# Fitting a minibinder to an Fe-S metabolism associated domain-containing protein

The binder covers a surface where the target's strands meet flanking helices, with hydrophobic patches bordered by charged loops. The target is an Fe-S metabolism associated domain-containing protein, possibly a single domain of it.

Target sequence: MGGMTDQPAPMPVLADLQEEYEFLDADDRYRLLIDLGRGLEDMPDALKTDTTLVRGCSAAVWVYPTVLDDGRLHFLADSNAAITKGIIALVLLTVQDRAPAEIGATDIEGALAPFDLKNQLSSNRTQGIPNMIALIRETAARYA

Starting binder, 71 residues: QEEDELDEEAFEALMVLQAAIAESDNKEGFKEFLKENKGGLFSEEELETLVANFDERKEIHLEIRRRRRRQ

This is the structural model for those sequences.
């Protein structure tokens, strides 16, 4: 609602998801993440290469950053695991189509903390998410 | 020890690839860009694959920009 916290640029979709997620049991949380991943923007196979592959993930994760005409960053990403696609979608909700300075100022881990991914999912499912976040931050730093 | 250097090298390769797709109008320019900007990050086999796929990747890049253009 109006008057939310002093956090950088509001993420209303993430806030709505958090409200729903908090009241779900473990199975329904998992299904919500799967459904979120189904909505992830398509990443054409031509962009899935050894160069776009994120190291340190148990599932395959690819990320392709690009710079839009107005300087905002846009990320295409995908995974071969449905639950991991959902986690990717959460991460991208925090940074997609924002200016590099906005991304650099975003507390991505803080925005994701309410989803409790490490306690809710096995460690193998969340392994590599810090590497994806680091990649996003380094990309933002490069273009700031 | 292996994480630090490999992570930085992988990130640089990704940044060079993204820039090469953005800056290049054709396969020859793309290949030259990669060679001039840390070409040692890519093996010859990788370069051949990257060049072969350039046209499709350039089209994707241009489509992203067009679809995300602010009104």
């Amino acid at each position: 609602m109006g008057g939310m916290t002093d956090q950088p640029a509001p993420m209303p979709v993430l806030a709505d998801l958090q409200e729903e997620y908090e009241f779900l049991d473990a199975d329904d949380r998992y299904r919500l993440l799967i459904d979120l991943g189904r909505g992830l923007e398509d990443m054409p196979d031509a962009l899935k290469t050894d160069t776009t592959l994120v190291r340190g993930c148990s599932a395959a994760v690819w990320v392709y950053p690009t710079v839009l005409d107005d300087g905002r960053l846009h990320f295409l990403a995908d995974s071969n695991a449905a639950i991991t696609k959902g986690i990717i979608a959460l991460v991208l909700l925090t940074v997609q189509d924002r200016a590099p300075a906005e991304i650099g100022a975003t507390d991505i881990e803080g925005a994701l903390a309410p989803f409790d991914l490490k306690n809710q999912l096995s460690s193998n499912r969340t392994q590599g998410i810090p590497n994806m976040i680091a990649l996003i931050r380094e990309t933002a730093a490069r273009y700031a | 020890q292996e994480e630090d250097e490999l992570d930085e090298e992988a990130f640089e390769a990704l940044m060079v690839l993204q820039a090469a797709i953005a800056e290049s109008d054709n396969k020859e320019g793309f290949k030259e860009f990669l060679k001039e900007n840390k070409g040692g990050l890519f093996s010859e086999e990788e370069l051949e694959t990257l060049v072969a796929n350039f046209d499709e990747r350039k089209e994707i890049h241009l489509e992203i920009r067009r679809r995300r253009r602010r009104q």

The binder engages mainly through helices 1 and 3. Each round makes replacements in the parent sequence, the best binder so far. Every gain, loss and tie here is computed rather than measured, as is every structure.

## 1. I64→W

What does tryptophan do in place of I64 on helix 3? The variant ranks far lower. Isoleucine rests against target strand residues T66, H74 and L76. With tryptophan, the binder cannot be placed reliably, suggesting that the ring is too bulky.

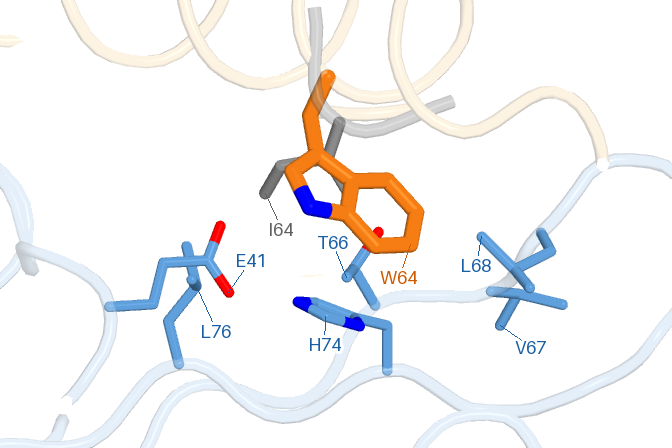
I64→W, old side chain gray and new orange, with target T66, H74 and L76 in blue. Dashes in these pictures mark polar contacts in a single prediction; only those that persist from model to model count as bonds in the text.

## 2. L14→F

How does L14→F fare on helix 1? Predicted binding is much weaker. Leucine nestles among target T51, T52, P65 and L135. The variant's docking is uncertain, perhaps because a rigid ring fits this space poorly.

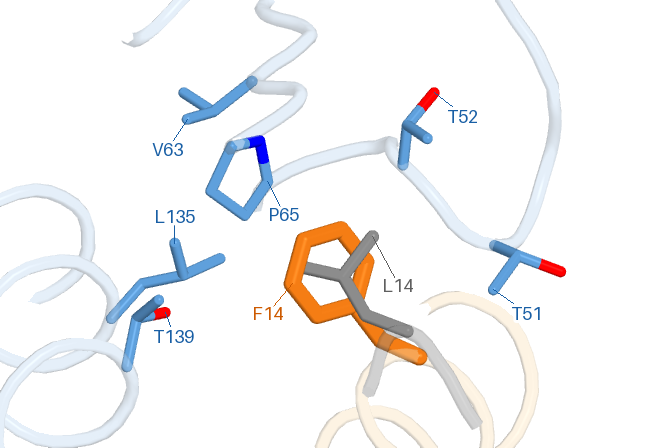
L14→F amid target T51, T52, P65 and L135.

## 3. F11→V

What follows from F11→V, a turn earlier? The design is inferior by the score. Phenylalanine lies against target E138 and T139, whereas valine meets L135, E138 and R142. Binder E12 also loses its salt bridge to target R142, so the smaller side chain may unsettle its neighbours.

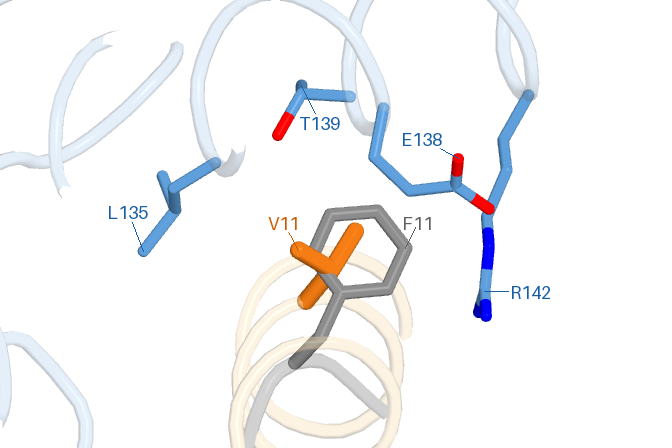
F11→V beside target L135, E138, T139 and R142.

## 4. F11→N

And a polar replacement there, F11→N? It ranks far lower, and no dependable bound arrangement emerges. Asparagine probably cannot supply the nonpolar cover that phenylalanine gives the target helix and valine partly preserves.

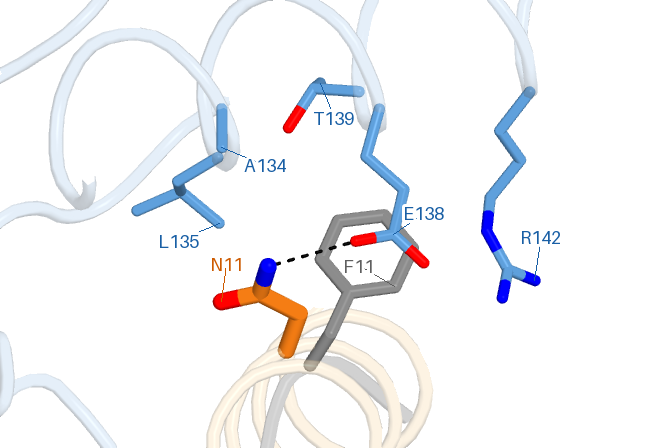
F11→N near target L135, E138, T139 and R142.

## 5. R67→D

Does reversing a charge on helix 3 with R67→D matter? The ranking is about level, and the parent sequence stays. Arginine only grazes target E41 and aspartate has no lasting partner, so little seems to be at stake. Binder R68 gains a hydrogen bond to target H74.

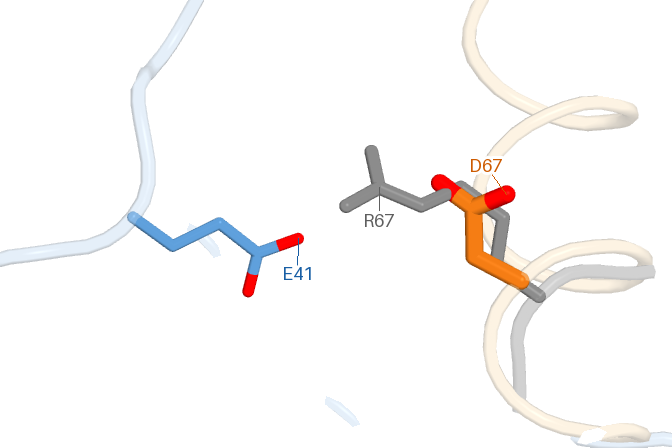
R67→D with target E41.

## 6. R67→K

What about R67→K, which keeps the charge? It ranks higher and becomes the parent sequence. Lysine holds no persistent contact, and binder Q18 leaves target T66. Binder R68 again bonds to target H74, but since aspartate brings that bond too, the contacts leave the gain unexplained.

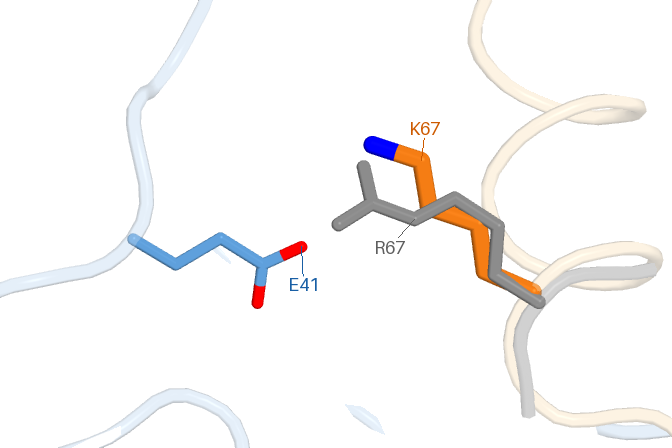
R67→K with target E41.

## 7. A13→L and I60→F

How do A13→L on helix 1 and I60→F on helix 3 perform together? The pair is far inferior by the score. Binder position 13 brushes target T51 either way, while position 60 keeps target P44 but loses L47. The ring may fit badly, though either replacement could be responsible.

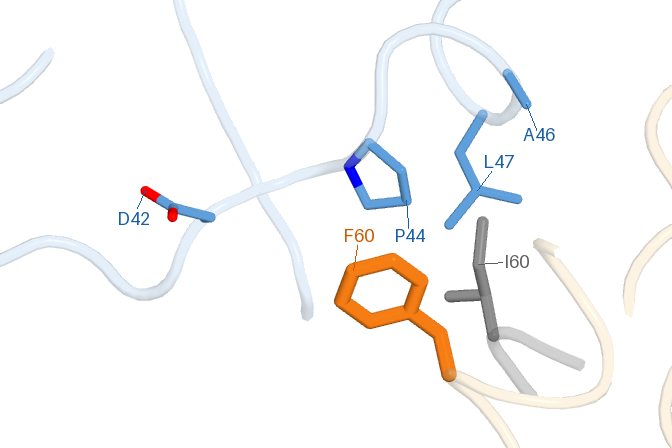
I60→F beside target P44, A46 and L47.

## 8. F42→Y

What does F42→Y do by adding a hydroxyl in a binder loop? Predicted binding is stronger, and tyrosine is carried forward. Both rings merely skim target T51. Binder R65 gains packing with target T66 but loses packing with D69 and a hydrogen bond to V67's backbone. None of this clearly explains the improvement.

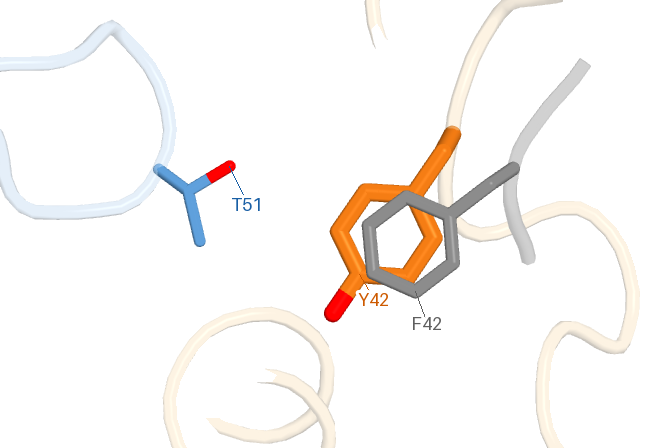
F42→Y near target T51.

## 9. R68→L

What happens with R68→L at the end of helix 3? The design ranks far lower. Leucine still lies against target L68 and H74, but the salt bridges to E41 and D97 vanish, as do hydrogen bonds to R72 and H74. Nonpolar packing alone appears insufficient at this charged edge.

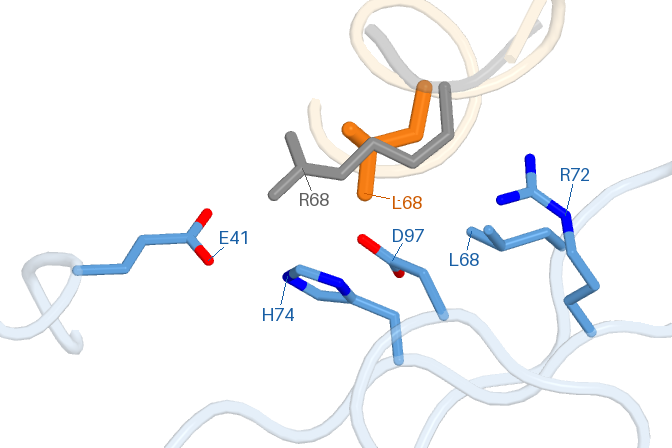
Binder R68→L among target E41, L68, R72, H74 and D97.

## 10. E3→K and R69→L

How do E3→K and R69→L, near opposite ends of the binder, affect it? Predicted binding is much weaker. Position 3 has no regular partner before or after, while position 69 gives up a salt bridge to target D69. That loss is a plausible cause, but the two replacements are not separated.

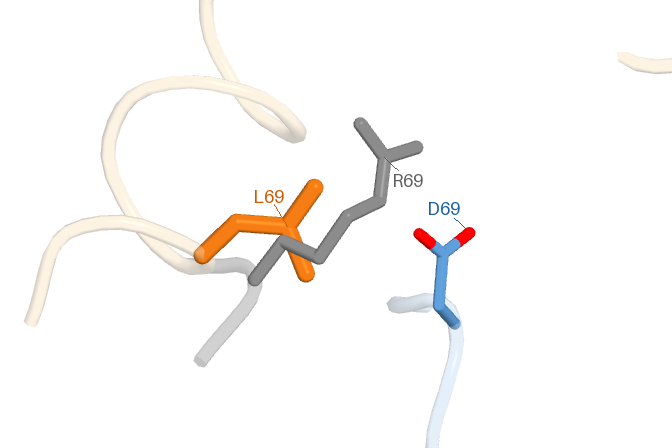
Binder R69→L beside target D69.

## 11. I21→V and R68→Y

What comes of pairing I21→V on helix 1 with R68→Y? The design is superior by the score, and both are kept. Valine largely withdraws from target Y64. Tyrosine forfeits arginine's salt bridges but hydrogen-bonds to target E41, retaining the packing against L68 and H74 and the backbone bond to R72.

A ring with a polar tip may suit this mixed patch better than leucine does. However, binder E46 also gains hydrogen bonds to target T49 and the D50 backbone, and neither replacement can be credited alone.

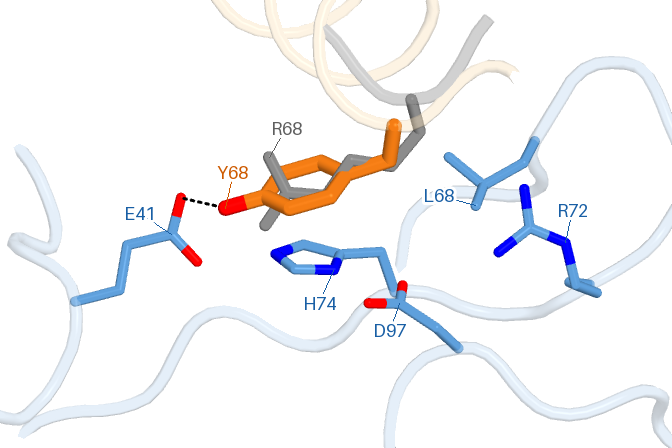
Binder R68→Y among target E41, L68, R72, H74 and D97.

## 12. A13→L

How does A13→L behave by itself? It ranks lower. Like alanine, leucine scarcely reaches target T51, but binder E46 loses its hydrogen bonds to target T49 and D50. The added bulk may disturb that polar network indirectly.

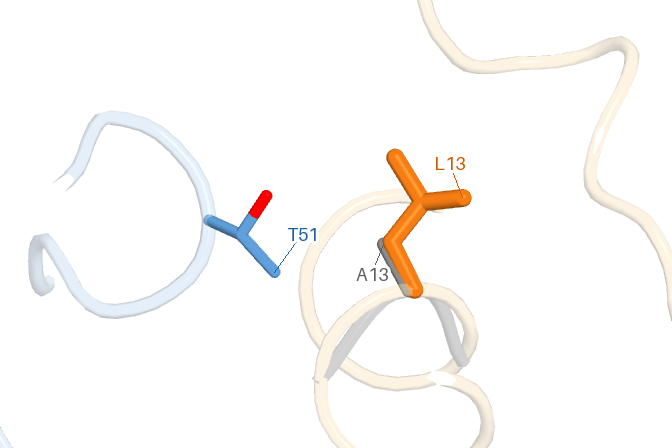
A13→L near target T51.

## 13. E3→P

Does restricting the binder's opening loop with E3→P make a difference? Predicted binding is essentially unchanged, and proline is not adopted. Either residue only brushes target N131, consistent with a peripheral position.

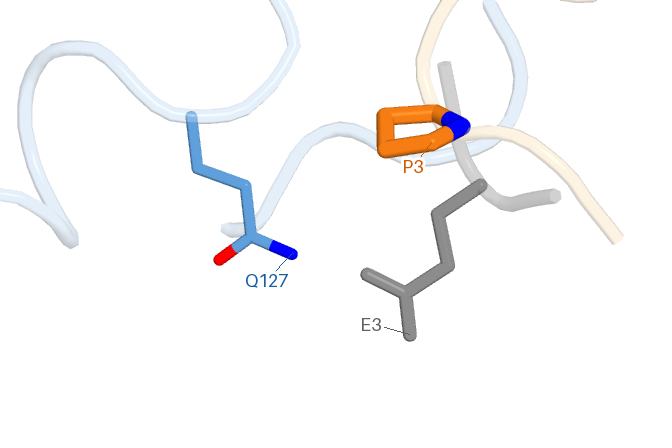
E3→P with target Q127.

## 14. E5→N

What does removing a nearby charge with E5→N bring? The variant roughly ties with the parent sequence, which stands. Glutamate grazes target N131, whereas asparagine settles against P130, and binder L6 picks up target A134. Added contacts need not raise the ranking.

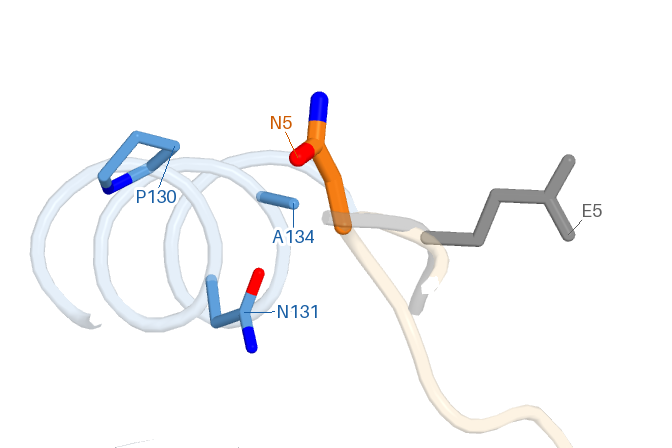
E5→N beside target P130, N131 and A134.

## 15. Q18→A and R57→M

What if helices 1 and 3 each lose a polar residue, through Q18→A and R57→M? The design ranks higher and becomes the parent sequence. Alanine gives up glutamine's hydrogen bond to target Y143. Methionine keeps contact with target L47 and adds packing against A46, whose backbone now bonds to binder N53 instead of arginine. A flexible nonpolar chain plausibly suits this patch, although its effect is not isolated.

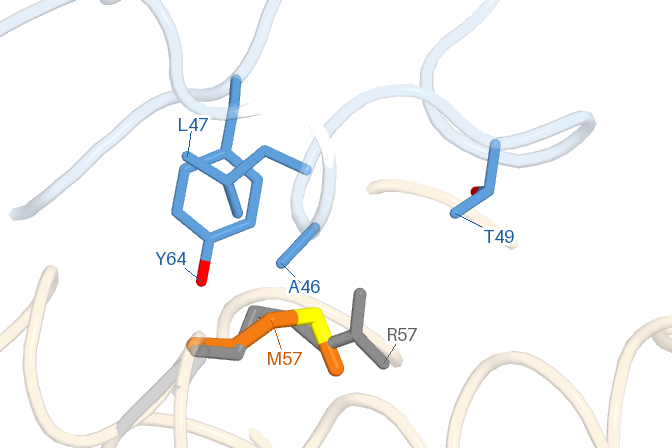
R57→M among target A46, L47, T49 and Y64.

## 16. L6→E and Y68→R

Where do L6→E and the reversion Y68→R leave the design? It ranks about the same, so neither is kept. Glutamate loses leucine's contacts with target L135 and E138. Arginine restores salt bridges to target E41 and D97, while binder K67 loses the bridge it has by now formed with E41. Gains and losses may cancel.

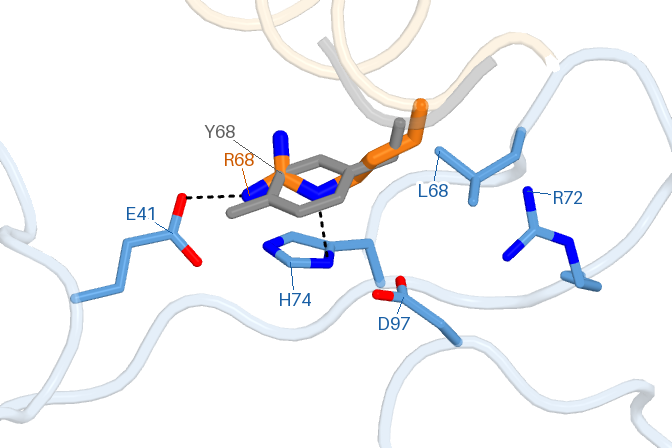
Binder Y68→R among target E41, L68, R72, H74 and D97.

## 17. Q1→M and L6→V

How do Q1→M and L6→V play out in the opening loop? They are neutral by the score, and the parent sequence remains. Position 1 stays unengaged, and valine touches target A134 and E138 where leucine touches L135 and E138, apparently a comparable fit.

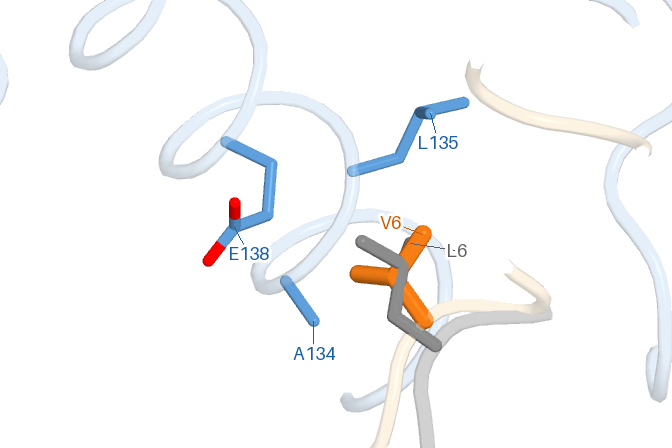
L6→V beside target A134, L135 and E138.

## What the target asks of a binder

The best design comes from round 15 and ranks far higher than the start. It carries Q18→A, I21→V, F42→Y, R57→M, R67→K and R68→Y.

Final binder: QEEDELDEEAFEALMVLAAAVAESDNKEGFKEFLKENKGGLYSEEELETLVANFDEMKEIHLEIRRKYRRQ

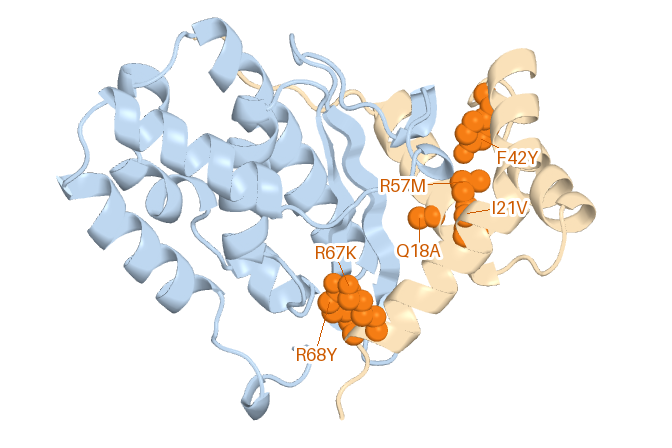
The final complex, with the target pale blue, the binder pale orange and the replaced side chains as orange spheres.

The predictions favor a closely fitted hydrophobic centre. On helix 1, binder F11 and M15 cover the target helix around T139, with L14 beside target P65. On helix 3, binder M57 and I60 cover target P44, A46 and L47, while I64 sits on the strands. Among the residues tried, phenylalanine is preferred at 11 and branched aliphatic chains at 14 and 64.

At the rim, they favor polar partners: tyrosine or arginine at binder position 68 facing target E41, and probably binder R69 facing target D69 and binder E46 facing target T49. Binder Y42 and K67 also help, for unclear reasons, while the opening loop tolerates several replacements.

The changes to avoid, by these predictions, are bulky rings at binder positions 14 and 64, small or polar residues at 11, and leucine at 13 or 68. I60→F and R69→L also warrant caution, though each appears only alongside another replacement.